# Nanobody edits against ribosomal-protein-alanine N-acetyltransferase

The target is ribosomal-protein-alanine N-acetyltransferase from *Lishizhenia*.

Target sequence: MIVKTTGPYKLLLLFPKDIHTLFKEQDKAYIMNFFGYSSEAEFEKLQRMHKEGMTTYRYSLALGVVQNEQGMTIGHTGYHIWNKDHRNAELFYSLKSDEYKRKGIMSSVVPLVLQVGFEHMKLHRVQARVAAWNTASIRLLEKLGFQKEGIHQQDYFYEGQFSDSICYSLLTEE

Starting nanobody (both chains numbered sequentially): EVQLVESGGGVVQPGGSLRLSCVASRIDIRYYVMAWYRQTPGNQRDWLATINPSGNTNYADSVKGRFTVSRDNAKNTVYLQMNSLRPEDTALYYCRDVFYDYWGQGTLVTVSS

Predicted starting complex, target first:
Amino acid sequence: MIVKTTGPYKLLLLFPKDIHTLFKEQDKAYIMNFFGYSSEAEFEKLQRMHKEGMTTYRYSLALGVVQNEQGMTIGHTGYHIWNKDHRNAELFYSLKSDEYKRKGIMSSVVPLVLQVGFEHMKLHRVQARVAAWNTASIRLLEKLGFQKEGIHQQDYFYEGQFSDSICYSLLTEE
Amino acid sequence: EVQLVESGGGVVQPGGSLRLSCVASRIDIRYYVMAWYRQTPGNQRDWLATINPSGNTNYADSVKGRFTVSRDNAKNTVYLQMNSLRPEDTALYYCRDVFYDYWGQGTLVTVSS
């Protein structure tokens, strides 16, 4: 598990080994509280990932929680679709509630996730997909040096509507 | 210890140009995302421009078309070329390593008639 701090926030980034250790050593109530899960379905999905060994690209292979000063989980971030042979992965980040938005939380935390991706995971390419209406996320990726690569037409279905996503990437020379 | 040192600030008339430099030591900037910010008294630092390891750049809307970020890897230096300067560009300008949150001490730009 990698632990990093930025201002009042803490990032705890878990790899498959850390998830397996959590299920071995902790009960359901602890795990749900740690991830800030409020539904049985969220827990059951994580438990299924653990039970299946977390060895396929279908799973998030770096799962992070963002904690505030009180130790409460206020968001999630990390990488999924990690292809170790091609040294790429897809970055994700979200806050649990709108009340946390526009406070610069992910602007402070996502750089730490990128450090882990390039230095620990040895990524060459980090990609992100963002809904075209999500101007805050687009601005964040721009500030972090991501470049727009294109538009995935109607690849996202939510609340009865299809929408486009914009593909962004950040490459390193290493 | 990583150090970032900005220079090239000064006093310029509206419509003028300045080129800022940021010399880095104890990091190799070719491998990092480097950015320029500015700050006016009583306000938070505003993002202006970013350059990534591939040499690709992003700009804030307020400076797009007027400012250009670049780098010289051999000199370990990041530049900000500022053209068509306006009084509202008066600020303390900072260079930043985005991933490790290293900041320079800043260089002052004053745009006045």

All structures and binding outcomes here are computed predictions, not experimental measurements.

## 1. T50D

Binder Thr50, in CDR2, hydrogen-bonds to the backbone of target Lys143. Modelled with the target, T50D is seemingly a much weaker binder than the starting design, which remains the reference (the best design so far). No reliable pose emerges; a carboxylate may be poorly tolerated beside backbone carbonyls.

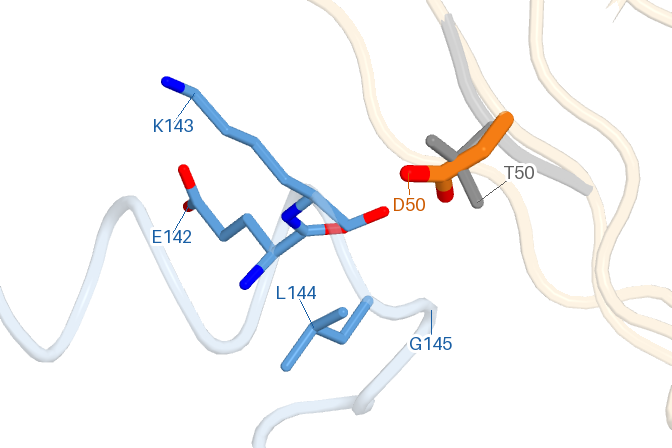
T50D overlaid on the reference pose near target Lys143, with the old side chain gray, the new orange and target residues blue. Here and below, any dashes link polar atoms that lie close in one sampled model; the text follows the consensus of the predictions, so the two can differ.

## 2. S54M+V98W

Ser54 (CDR2) grazes target Leu171 and Glu173, while Val98 (CDR3) grazes target Pro111, Lys143 and Leu144. Benchmarked against the reference, the variant ranks far lower for predicted binding. Its placement is uncertain. Tryptophan may be too bulky, although neither edit is isolated.

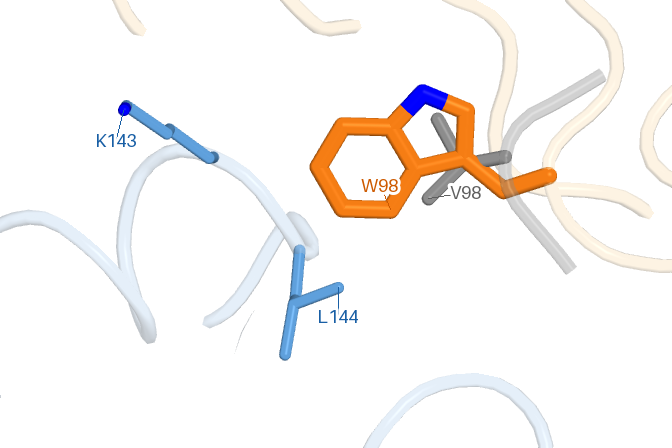
V98W on the reference pose, near target Lys143 and Leu144.

## 3. T50L+F99R

Thr50 bonds to the target backbone; Phe99 (CDR3) rests against target Leu114, Phe118 and Leu170, its backbone bonding to Gln115. Were the binder to take on both edits, the predicted result would be a large loss of binding. No dependable complex forms, plausibly because a hydroxyl is lost and a charge enters a hydrophobic patch.

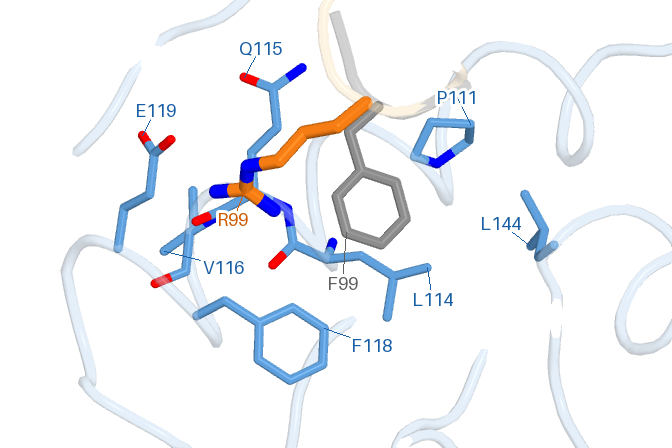
F99R on the reference pose, near target Leu114, Gln115 and Phe118.

## 4. N56F

Asn56 (CDR2) lies against target Gln147. The computed binding outlook for N56F is strongly negative. The model cannot place the variant with confidence; a large aromatic ring may not suit this polar neighbor.

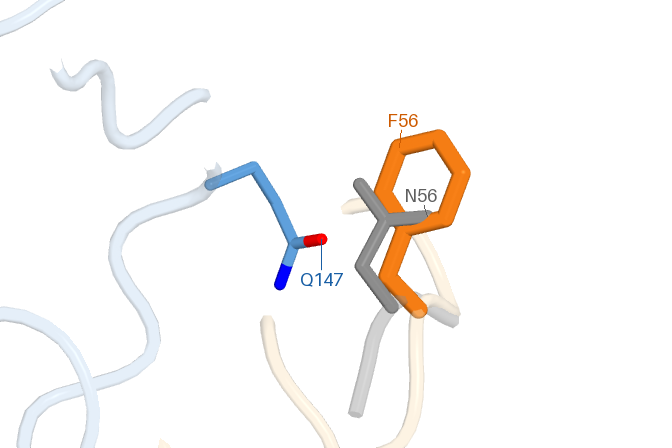
N56F beside target Gln147.

## 5. R30K+V33I

In CDR1, Arg30 brushes target Glu173 and Val33 contacts target Leu170. The modelled variant appears to bind much more weakly than the reference. Lys30 remains peripheral and Ile33 adds target Leu144, but binder Phe99 and Tyr100 lose their packing against target Leu170 and Glu119, respectively. Isoleucine's shape may displace CDR3.

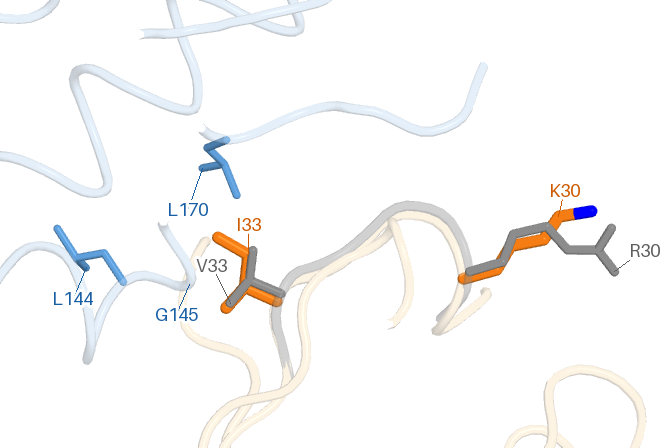
R30K+V33I, with target Leu144, Gly145 and Leu170.

## 6. V33F+S54H

Val33 touches target Leu170, while Ser54 only skims target Leu171 and Glu173. Against the reference, this variant ranks far lower in predicted binding. It has no credible pose, perhaps because phenylalanine overfills the space beside Leu170, though histidine may contribute.

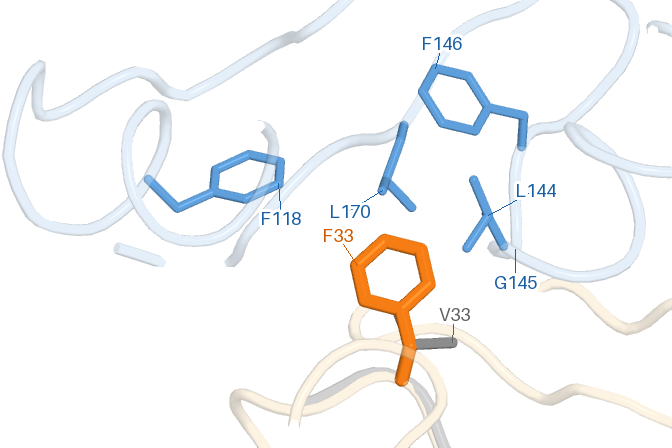
V33F on the reference pose, near target Phe118, Leu144 and Leu170.

## 7. T57L+N58H

In CDR2, the Thr57 backbone hydrogen-bonds to target Gln147. Binder Asn58 bonds to that glutamine and to the backbones of target Glu142 and Phe146. Adopting both edits would bring a large predicted loss of binding. The pose is unresolved; histidine probably cannot reproduce the amide's bonding geometry, although its effect is not separated from leucine's.

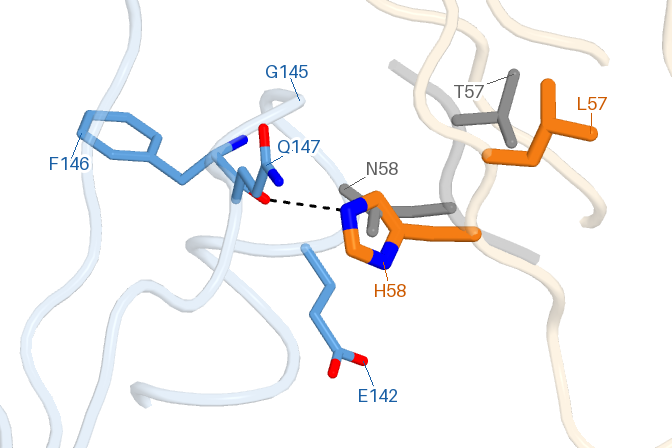
T57L+N58H, with target Glu142, Phe146 and Gln147.

## 8. T50Q

This edit lengthens binder Thr50, the partner of the target's Lys143 backbone, while keeping it polar. The predicted binding outlook is sharply negative, with no trustworthy pose. Since aspartate also fares badly, the site seems to need a short, neutral hydrogen-bonding group.

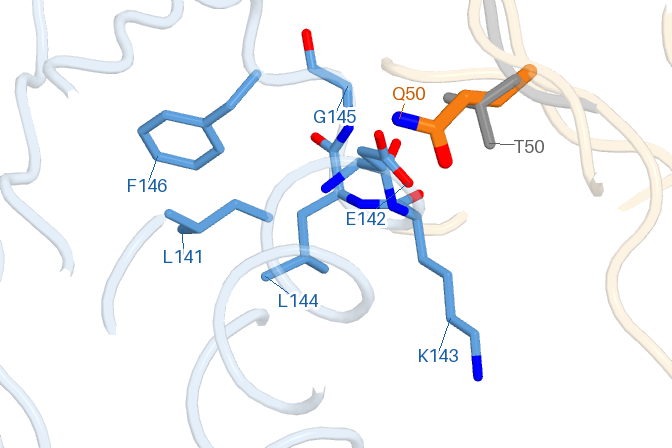
T50Q on the reference pose, near target Leu141 through Phe146.

## 9. V33D+N56S+F99Y+Y100R

Val33 and Phe99 share target Leu170, Asn56 meets target Gln147, and Tyr100 (CDR3) contacts target Gln115 and hydrogen-bonds to Glu119. In the model, the variant is seemingly a far weaker binder. It finds no settled position. Added polarity against the hydrophobic patch is a plausible cause, but no single edit can be blamed.

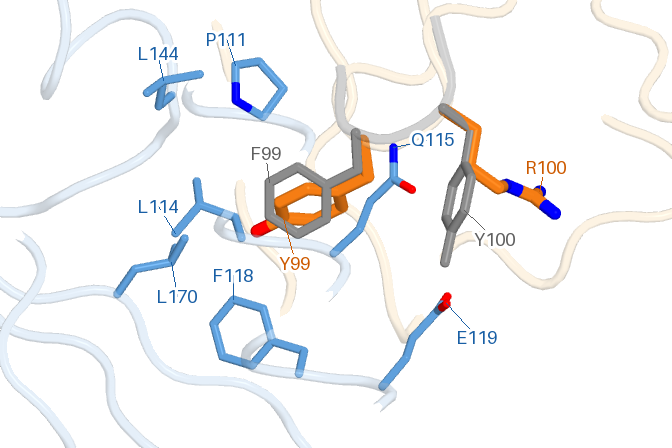
F99Y+Y100R on the reference pose, near target Leu114, Phe118 and Glu119.

## 10. Y100H

Binder Tyr100 lies against target Gln115 and Glu119, hydrogen-bonding to the latter. Benchmarked against the reference, Y100H ranks higher for predicted binding and becomes the new reference. His100 keeps the same contacts, so these do not explain the gain; the smaller ring may fit more easily.

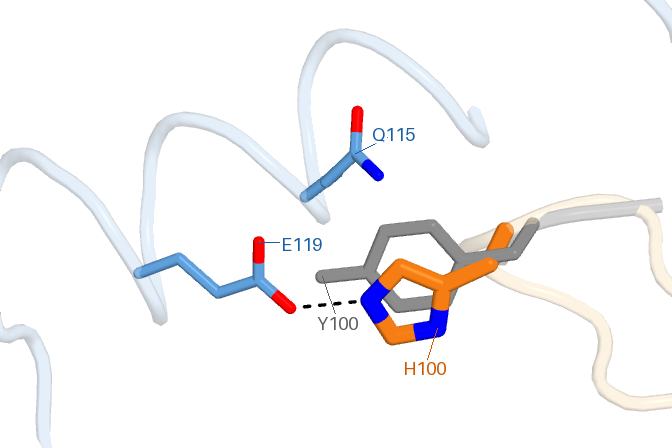
Y100H beside target Gln115 and Glu119.

## 11. Y32L+V33I+N58W+F99Y

Tyr32 (CDR1) grazes target Glu119, Val33 and Phe99 cover the hydrophobic patch, and Asn58 bonds to target Glu142, Phe146 and Gln147. Were these edits adopted, predicted binding would fall steeply. No convincing pose results. Losing the asparagine's hydrogen bonds and disturbing the nonpolar packing could both contribute.

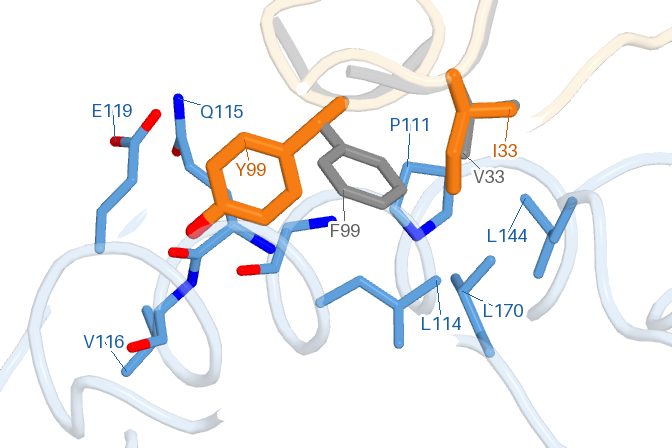
V33I+F99Y on the reference pose, near target Leu114, Leu144 and Leu170.

## 12. P53M+N56G

In CDR2, Pro53 touches target Thr172 and Asn56 touches target Gln147. The computed binding outlook is positive, and both edits carry forward. Met53 reaches target Phe118 and Leu170 as well as Thr172, while Gly56 scarcely meets Gln147. Binder Arg30 replaces Tyr31 against target Glu173, and His100 loses its packing against target Glu119. Wider hydrophobic coverage may explain the gain, though glycine could also relax the loop.

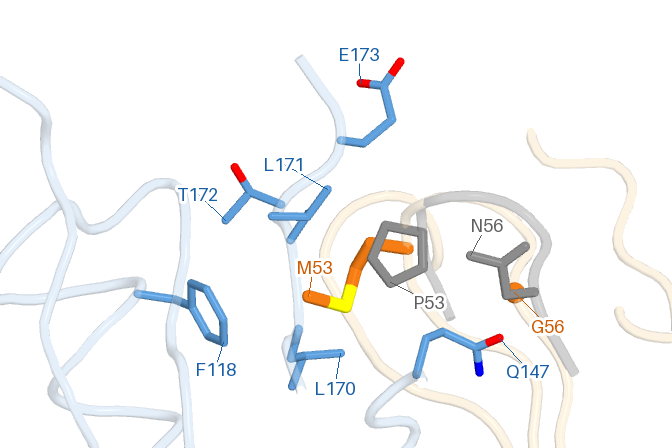
P53M+N56G, with target Phe118, Gln147, Leu170 and Thr172.

## 13. Y32T+S54A+V98I+F99L

Tyr32 now hydrogen-bonds to target Glu119, and Ser54 to the backbone of target Leu171. Val98 contacts target Leu144, and Phe99 contacts target Leu114, Phe118 and Leu170. Modelled in complex, the variant is seemingly a stronger binder, and it becomes the reference.

Ile98 spans target Pro111 and Leu144, while Leu99 keeps target Leu114 and makes a backbone hydrogen bond to Gln115. Thr32 and Ala54 give up their predecessors' hydrogen bonds, and Arg30 loosens from target Glu173. A better CDR3 fit may outweigh these losses, but the edits are not tested separately.

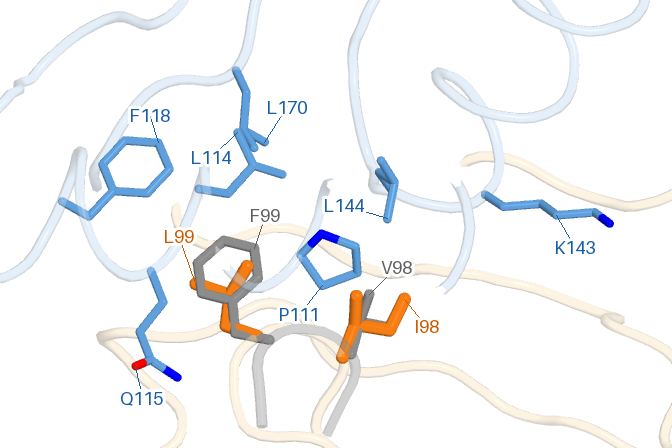
V98I+F99L, with target Pro111, Leu114, Gln115 and Leu144.

## 14. N52Q+L99I

Asn52 (CDR2) bonds to the backbone of target Gly145 and touches Leu170; binder Leu99 engages target Leu114 and Gln115. Compared with the reference, the variant ranks far lower for predicted binding. Gln52 adds a bond to the target's Leu171 backbone, Ile99 adds packing against target Gln115, and further hydrogen bonds appear elsewhere. However, binder Thr50 and Met53 lose packing against target Lys143 and Leu170, respectively, suggesting that the new bonds cost a close fit.

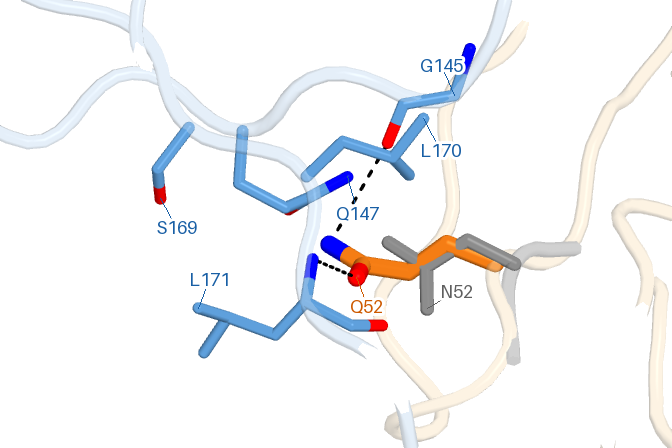
N52Q, with target Gly145, Gln147, Leu170 and Leu171.

## 15. R30K

Binder Arg30 only brushes target Glu173. Were the binder to take on R30K, predicted binding would hardly change, so the reference stands. Lys30 is equally peripheral, although binder Trp47 and Ile98 lose contact with target Glu142 and Pro111, respectively. This points toward V33I as the liability in variant 5, albeit in a different background.

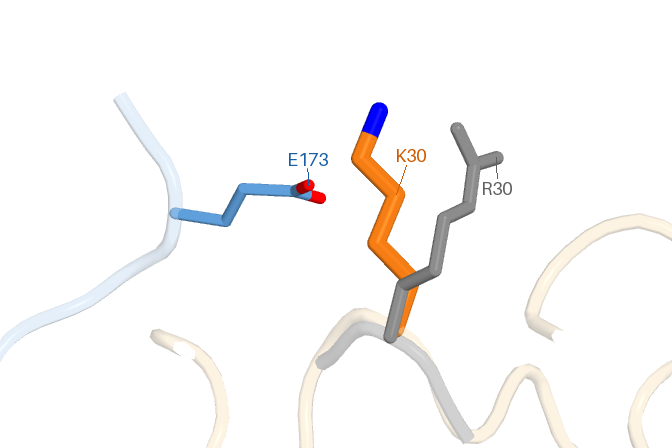
R30K beside target Glu173.

## 16. N52H+N58D

Both binder asparagines bond to the target backbone, Asn52 at Gly145 and Asn58 at Glu142 and Phe146. The modelled binding outlook is strongly negative, and no reliable pose is found. Aspartate lacks the amide's hydrogen-bond donor and histidine changes its geometry, so either could break the network.

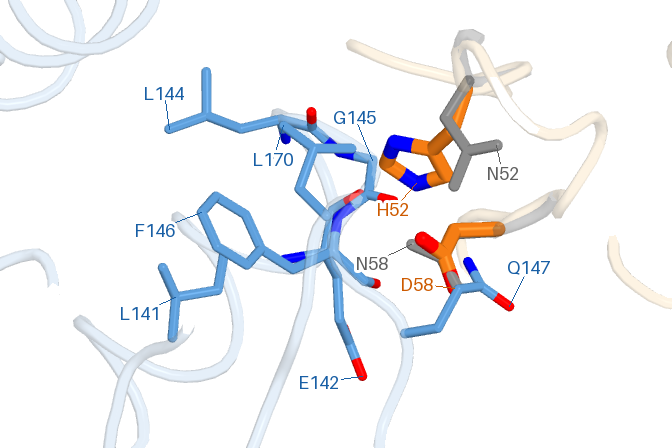
N52H+N58D on the reference pose, near target Glu142, Gly145 and Phe146.

## 17. H100K

Binder His100 contacts target Gln115 and hydrogen-bonds to Glu119. As modelled, H100K is seemingly no different as a binder and is not kept. Lys100 forms a salt bridge with Glu119, but binder Ile98 loses its packing against target Pro111 and Leu144, possibly cancelling the benefit.

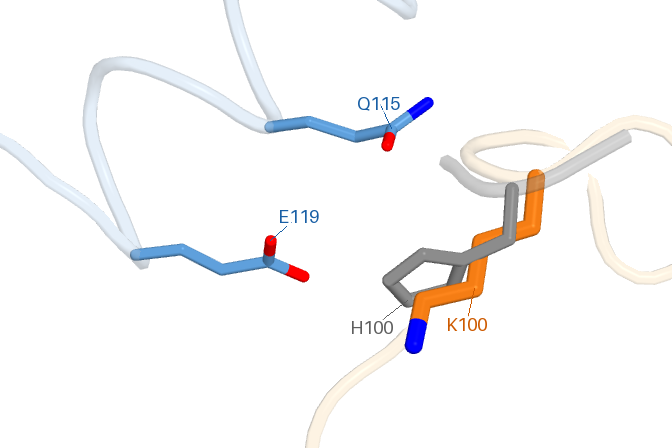
H100K beside target Gln115 and Glu119.

## 18. V33L

Binder Val33 rests against target Leu170. Benchmarked against the reference, V33L ranks about equally for predicted binding and is not retained. Leu33 adds target Leu144, while binder Thr50, Met53 and Ile98 lose packing against target Lys143, Leu170 and Leu144, respectively. The larger residue seems merely to redistribute contacts.

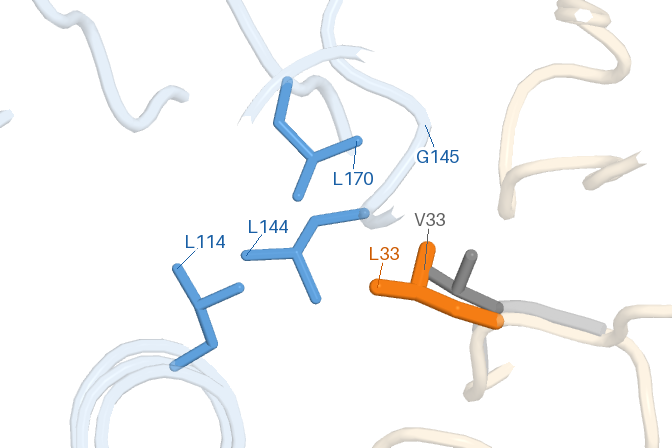
V33L, with target Leu114, Leu144 and Leu170.

## What the target wants from a binder

The best design is variant 13, combining Y32T+P53M+S54A+N56G+V98I+F99L+Y100H. It ranks far above the start for predicted binding, with a confidently modelled interface.

Final sequence: EVQLVESGGGVVQPGGSLRLSCVASRIDIRYTVMAWYRQTPGNQRDWLATINMAGGTNYADSVKGRFTVSRDNAKNTVYLQMNSLRPEDTALYYCRDILHDYWGQGTLVTVSS

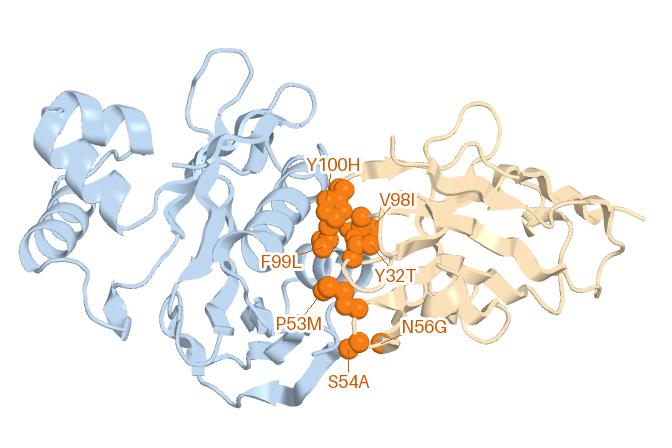
The final complex, with the target pale blue, the binder pale orange and changed side chains as orange spheres.

The predictions favor short, neutral hydrogen-bonding residues in CDR2: Thr50, Asn52 and Asn58 engage the target backbone from Glu142 to Phe146, beside framework Trp47. They also favor nonaromatic hydrophobic side chains, with binder Val33, Met53, Ile98 and Leu99 covering target Pro111, Leu114, Phe118, Leu144 and Leu170. At binder position 100, histidine or lysine suits target Glu119, and small residues are accommodated at binder positions 54 and 56.

The predictions argue against enlarging or charging the CDR2 hydrogen-bonding residues, placing charge against the hydrophobic patch, and introducing bulky aromatics at binder positions 33, 56 or 98, although much of this evidence comes from combined edits. An added contact appears to offer little when existing packing is lost in exchange.